Student: The target is a DUF6881 domain-containing protein from Pseudomonadota, possibly just one domain of it. An antibody Fv is modelled against a site spanning several strands, neighbouring loops and a helix.

Target sequence: MRFLKVKWNHAHADEPHLIFQEVDGGSWETRKVELFKGGAVCGYASKAADVGDSILSDQPIPSIEAINASGEFDAEPITQEAFERVWVWAINAQGLQA

Starting Fv: VH: QVQLVQSGAEVKKPGASVKVSCKASGYTFTNFAINWVRQATGQGLEWMGWMDPLDGSTGYAQKFQGRVTMTRNTSISTAYMELSSLRSEDTAVYYCARGVISYFSSRSPRKGVWGQGTTVTVSS VL: QSVLTQPPSVSAAPGQKVTISCSGSSSNIGSNGVYWYQQLPGTAPKLLIYSNRYRQSGIPDRFSGSKSGTSATLGITGLQTGDEADYYCGTRYDSGTRTFVFGGGTKLTVL

Computed backbone of the complex, before any changes:
């Protein structure tokens, strides 16, 4: 498992600015959290559920070097603990609607 | 508008190769994988492989491993599928199709767009 | 003999509802998003549903998708003669290969 924090460089207020990803050994995204600028949750996704407009990628996740080559995204590795904090926060903010 | 436009029909002899092109427009070409799918007359859809334009990485169906090569030229937003050692069973319509969900962009149009198809006929 | 099993044909009258099943395993449908495609005679396939239940833009809401366990279902209500087509499900494997697979297809006849 590897974990990414991806900043998406754009000027649209209604698109996520931060994307947090859990990626397996086959390069498949297995969990995702998307945040608006300012930290509001846009959505989250896993193999079990998808909430908001967030859906797991249907394409393998490229290397950090490839992601960063275009300038559209700034990706960096993060710890599992950092990802889990964002994940737990997101599902409590969005998924406790029941 | 998201669009995939394929090269024209091909007639080939057994043992030859064919290279089909798929030109993309209306979106950032490197943000979505290109799939190649074929369909023989009266048959179902057969997935051949996948190519990521960002880094050129590929995954091929086992049946085509060793005979198919999928490539791209990012400067002209064009994907290619080359199938070698052609046989009569390779006679089919060949399609390119874009992935639906970019690995990062939830705002790119979620459109599983298909090319119009390229008929490849393999006959002696 | 497809990895994903669909009925070869289904039929119903205009205005009725039909469902098309797609049966797989834990390593494909059970672990991955399911896609549904419509192929009208003589045309390229068109995506209807992605990731189990989401309609592509421009697809009317009388088309719906769902998944339960290792099975997926395409539902079509208010059948029209223009819905007569071949329908395919598709998904990827969870195995170590980066592969996609289609079901064998279902011919819908509107009588």
């Amino acid at each position: 498992m590897r974990f990414l924090k991806v900043k998406w460089n754009h000027a649209h207020a209604d698109e996520p600015h931060l994307i947090f990803q859990e990626v397996d050994g086959g390069s498949w995204e297995t969990r995702k959290v998307e945040l608006f600028k300012g930290g509001a949750v846009c959505g989250y996704a896993s193999k079990a559920a998808d909430v908001g407009d967030s859906i797991l990628s249907d394409q393998p996740i490229p290397s950090i070097e490839a992601i960063n080559a275009s300038g559209e995204f700034d990706a960096e590795p993060i710890t599992q603990e950092a990802f889990e904090r964002v994940w737990v926060w997101a599902i409590n903010a969005q998924g406790l609607q029941a | 508008q998201v669009q995939l436009v394929q090269s024209g029909a091909e007639v080939k002899k057994p043992g030859a190769s064919v290279k089909v092109s798929c030109k993309a427009s209306g979106y950032t070409f490197t943000n979505f994988a290109i799939n190649w799918v074929r369909q023989a007359t009266g048959q179902g859809l057969e997935w051949m492989g996948w190519m990521d334009p960002l880094d050129g990485s590929t995954g091929y169906a086992q049946k085509f491993q060793g005979r198919v090569t999928m490539t791209r030229n990012t400067s002209i937003s064009t994907a290619y599928m080359e199938l070698s050692s052609l046989r009569s069973e390779d006679t089919a319509v060949y399609y390119c199709a874009r992935g639906v969900i970019s690995y990062f962009s939830s705002r790119s149009p979620r459109k599983g767009v298909w090319g119009q198809g390229t008929t490849v006929t393999v006959s002696s | 003999q497809s990895v994903l099993t669909q009925p070869p044909s289904v039929s119903a009258a205009p205005g009725q509802k039909v469902t098309i099943s797609c049966s797989g395993s834990s390593s494909n449908i059970g672990s991955n998003g399911v896609y549904w495609y419509q192929q009208l005679p003589g045309t390229a396939p068109k995506l209807l549903i992605y990731s189990n239940r989401y309609r592509q833009s421009g697809i009317p809401d009388r088309f719906s998708g769902s998944k339960s366990g290792t099975s997926a279902t395409l539902g079509i209500t208010g059948l029209q003669t223009g819905d007569e087509a071949d329908y395919y499900c598709g998904t990827r494997y969870d195995s170590g290969t980066r592969t996609f697979v289609f079901g064998g297809g279902t011919k819908l006849t509107v009588l």

How should I read the variants?

Tutor: Every structure and binding effect here is computed rather than measured. H: and L: mark the antibody's heavy and light chains, each numbered sequentially, and unprefixed residues are the target's. Each variant is built on and compared with the incumbent, the best design so far.

Student: What does L:Y50→L do? This framework tyrosine rests against I55.

Tutor: The score is about level, so the start stays. Leucine only grazes I55, suggesting that close packing here is dispensable.

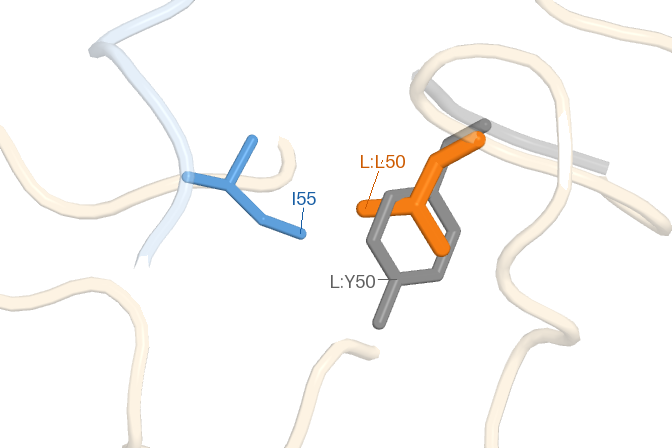
L:Y50→L beside I55, with the old side chain gray, the new one orange and target residues blue. In every panel, a dashed line is a polar contact in that particular model; the text follows the consensus of the predictions, so the two can differ.

Student: And L:Y35→L in CDR-L1, where tyrosine packs against D58 and hydrogen-bonds to it?

Tutor: It underperforms in silico. Leucine makes no lasting target contact and may be a poor neighbour for a carboxylate.

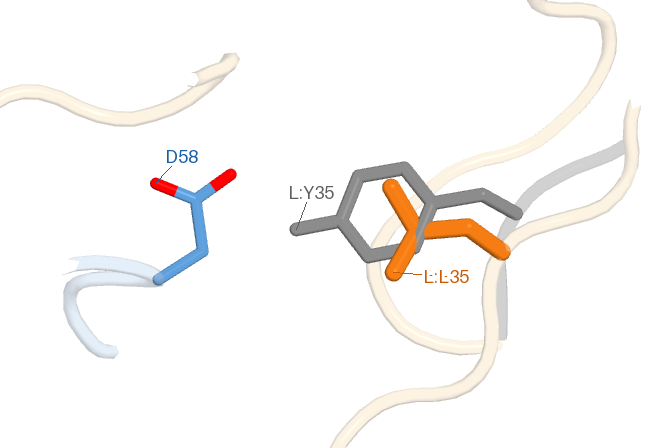
L:Y35→L near D58.

Student: L:S51 in CDR-L2 just brushes I55. What about L:S51→M?

Tutor: Predicted affinity hardly moves. Methionine settles against I55, but that extra contact apparently adds little.

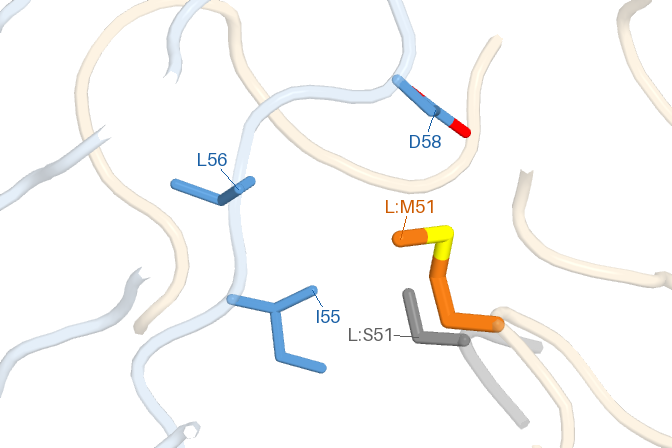
L:S51→M with I55, L56 and D58.

Student: How does L:Y35→G fare, replacing the same D58-bonded tyrosine?

Tutor: It roughly ties with the incumbent, although glycine also lacks a stable contact. The lost hydrogen bond alone therefore cannot explain leucine's result; its branched, nonpolar shape may be responsible.

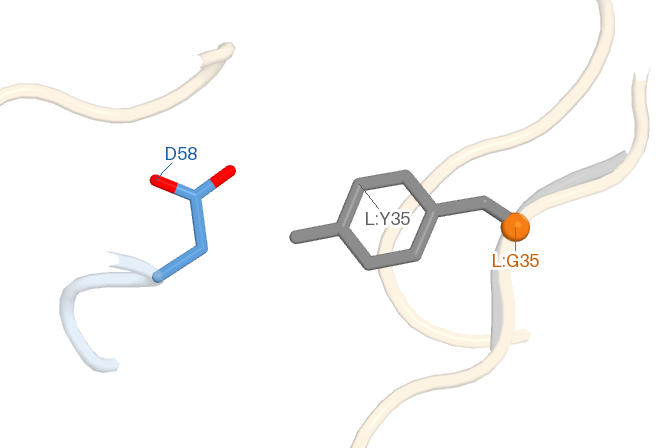
L:Y35→G near D58.

Student: In CDR-H2, H:D52 scarcely reaches P60. What follows from H:D52→V?

Tutor: This mutation is expected to enhance affinity and is carried forward. Valine lies against P60 and P62, while nearby H:D55 gains contact with P62 and a hydrogen bond to the S63 backbone. Proline rings probably suit a small hydrophobic neighbour better than a charged one.

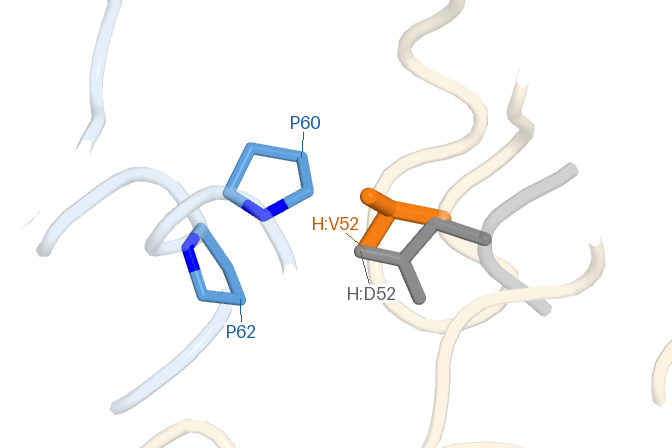
H:D52→V with P60 and P62.

Student: Take H:F104→S with H:S106→V in CDR-H3. The phenylalanine contacts V6, I67 and F73; the serine touches S54 and I55 and hydrogen-bonds to E34 and the I55 backbone.

Tutor: The pair is inferior by the score. H:S104 retains only F73, and H:V106 meets W8 without those hydrogen bonds. Lost hydrophobic burial or lost polar pairing could be the cause, but the effects cannot be separated.

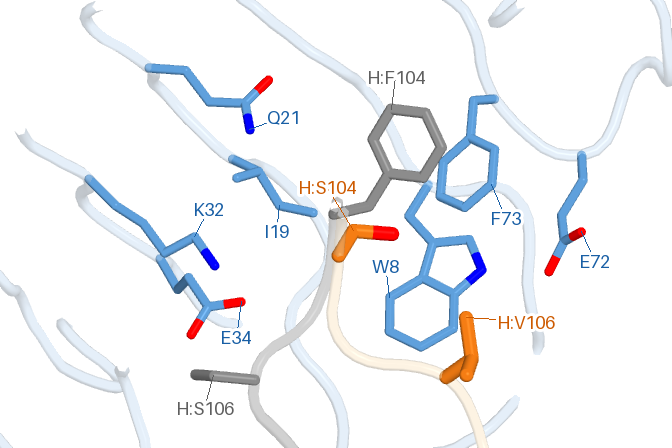
H:F104→S and H:S106→V among W8, K32, E34 and F73.

Student: What about H:F104→Y alone, at that patch of V6, I67 and F73?

Tutor: It scores much the same, leaving the incumbent in place. Tyrosine keeps only F73, so the contacts do not readily explain the tie.

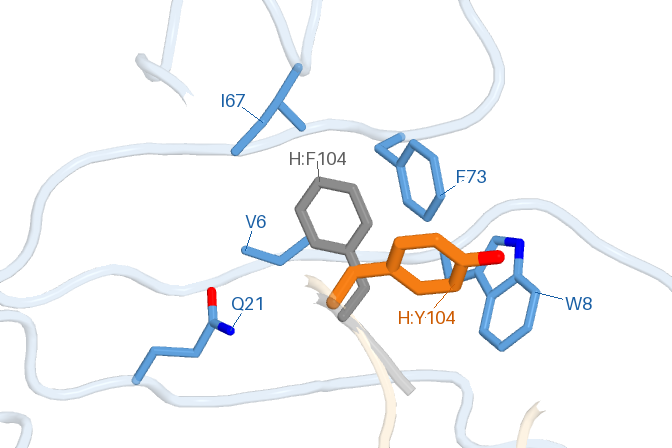
H:F104→Y with V6, I67 and F73.

Student: Next door, H:Y103 lies against Q59, I61 and P62, its backbone bonded to Q21. How does H:Y103→W compare?

Tutor: It outperforms the incumbent in silico and replaces it. Tryptophan keeps Q21, Q59 and P62 and reaches V6, I67 and F73, while H:F104 trades I67 for W8. The larger ring plausibly fills this hydrophobic region more completely.

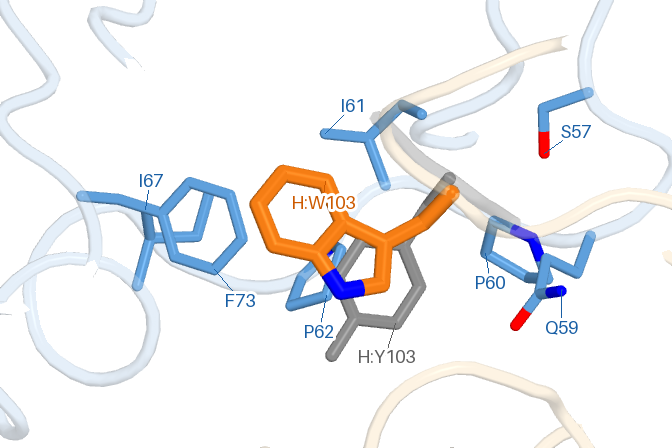
H:Y103→W with Q59, P62, I67 and F73.

Student: H:S105 lightly touches W8, E15, P16 and E34. What happens with H:S105→I?

Tutor: That is expected to reduce affinity. Isoleucine contacts W8, but H:S106 loses its hydrogen bond to K32 and its backbone bond to E34. The added bulk may displace the loop.

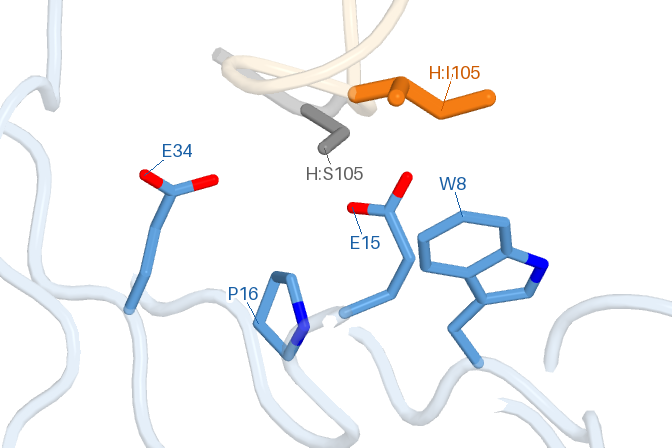
H:S105→I among W8, E15, P16 and E34.

Student: And H:F32→P in CDR-H1, where phenylalanine only skims Q59?

Tutor: It is far inferior by the score. Proline skims Q59 too, yet H:V52 and H:D55 lose P62, and H:L54 loses I67. Restricting the backbone or removing the ring may disturb support for neighbouring CDR-H2.

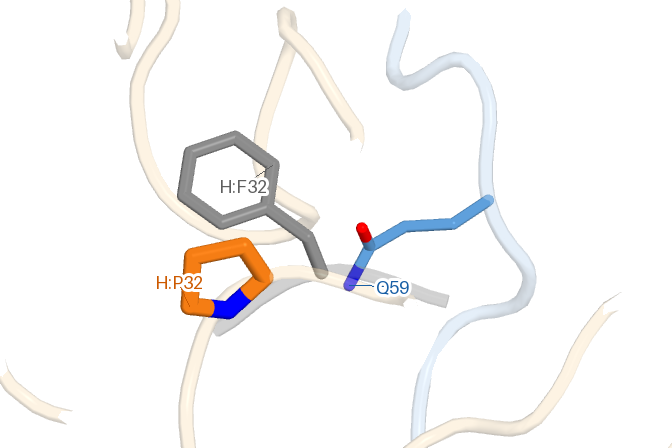
H:F32→P beside Q59.

Student: Consider H:W103→Y with H:S106→P. The tryptophan spans V6, Q59, P62, I67 and F73, and the serine bonds to K32, E34 and the I55 backbone.

Tutor: Together they underperform in silico. Tyrosine contacts only I61 and P62, and proline sits against W8 and E34 without serine's hydrogen bonds. Undoing the tryptophan probably costs something, so proline's own share is unclear.

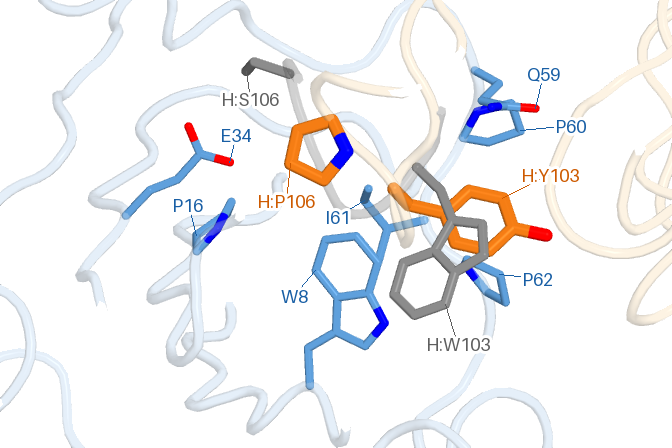
H:W103→Y and H:S106→P with W8, E34, I61 and P62.

Student: In CDR-L3, L:R98 leans on W28 and hydrogen-bonds to S27 and the G26 backbone. What does L:R98→Y give?

Tutor: No appreciable change in score. Tyrosine contacts G26 and W28 and bonds to D24, perhaps an even exchange.

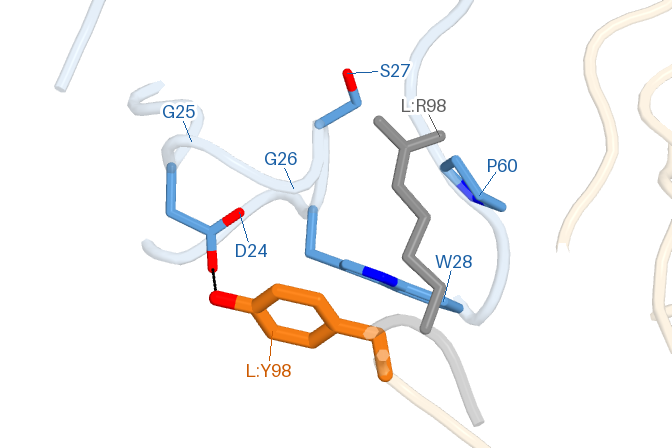
L:R98→Y with D24, G26, S27 and W28.

Student: L:R92 also rests on W28. How about L:R92→F?

Tutor: The variant is on a par in silico. Phenylalanine keeps W28 and adds D58, while L:Y35 loses its bond to D58. Either side chain seems able to cover the tryptophan.

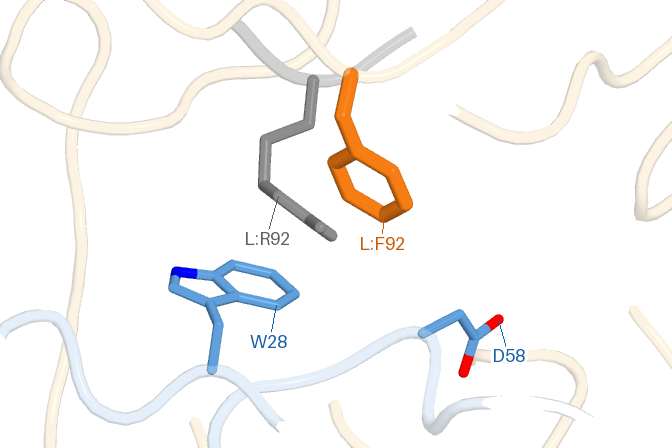
L:R92→F with W28 and D58.

Student: Back in CDR-H3, H:I101 contacts I55, S57 and D58, with backbone bonds to D58 and Q59. What of H:I101→V?

Tutor: Expected affinity is about unchanged, and isoleucine stays. Valine preserves I55, S57 and the Q59 bond, which appears sufficient.

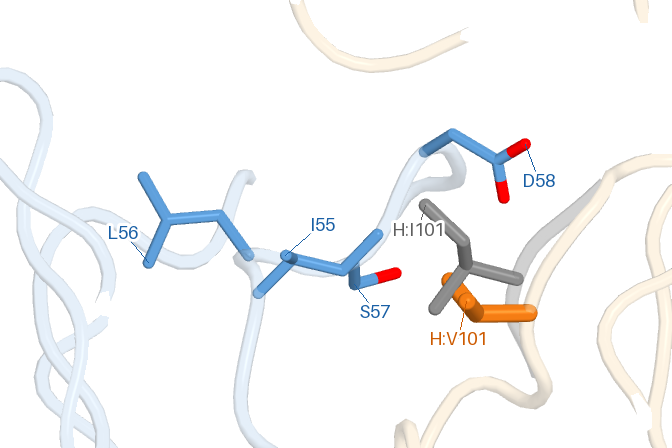
H:I101→V alongside I55, S57 and D58.

Student: And H:G99→A with H:F104→I? The glycine hardly meets D58, and the phenylalanine now contacts W8 and F73.

Tutor: This variant is superior by the score and becomes the incumbent. Alanine packs against Q59, and isoleucine against V6, W8, I19 and F73. The methyl may fill a gap, and a branched chain may fit beside H:W103 better than a ring, but neither mutation can be credited alone.

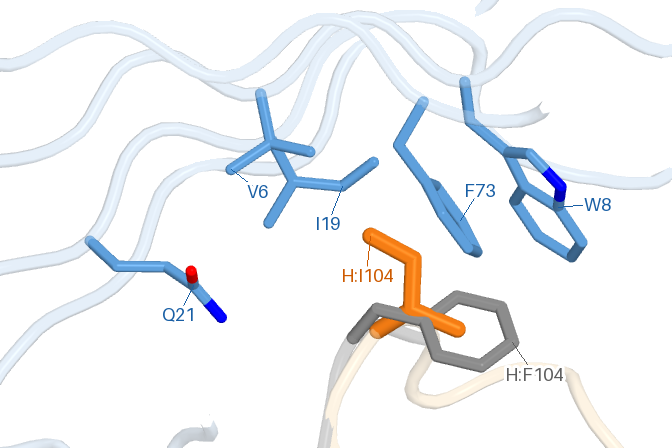
H:F104→I among V6, W8, I19 and F73.

Student: Which design is best overall?

Tutor: The one carrying H:D52→V, H:G99→A, H:Y103→W and H:F104→I. It is far superior to the start by the score, and its interface is predicted with confidence.

Its sequence: VH: QVQLVQSGAEVKKPGASVKVSCKASGYTFTNFAINWVRQATGQGLEWMGWMVPLDGSTGYAQKFQGRVTMTRNTSISTAYMELSSLRSEDTAVYYCARAVISWISSRSPRKGVWGQGTTVTVSS VL: QSVLTQPPSVSAAPGQKVTISCSGSSSNIGSNGVYWYQQLPGTAPKLLIYSNRYRQSGIPDRFSGSKSGTSATLGITGLQTGDEADYYCGTRYDSGTRTFVFGGGTKLTVL

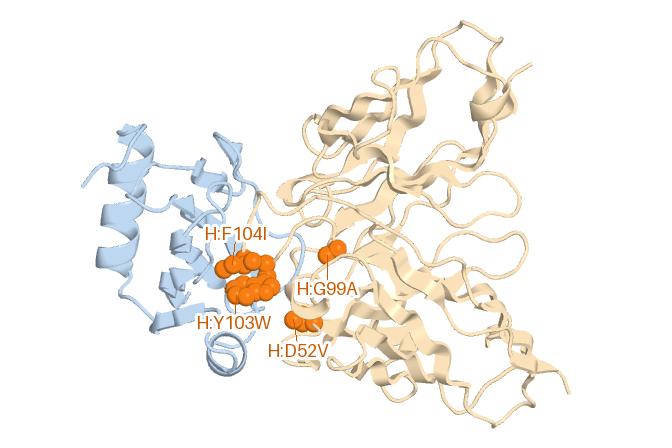
The final complex, with the target pale blue, the binder pale orange and side chains that differ from the start as orange spheres.

Student: So what does this target want from a binder?

Tutor: The predictions favor well-fitted hydrophobic side chains on the heavy chain: valine at H:52 against P60 and P62, and tryptophan at H:103 reaching I67 and F73. They also favor, as a pair, alanine at H:99 against Q59 and isoleucine at H:104 on the patch around V6 and W8.

Polar contacts surround that core in the model. The backbones of H:A33, H:V100 and H:I101 hold the loop at D58 and Q59, and H:S106 bonds to K32 and E34. The light-chain substitutions examined bring no predicted gain, and leucine at L:35 is disfavored.

The predictions also favor keeping H:105 small and polar, and probably H:106 too, though it changes only in paired mutations. Most strongly, they argue against proline at H:32, even though that position hardly touches the target.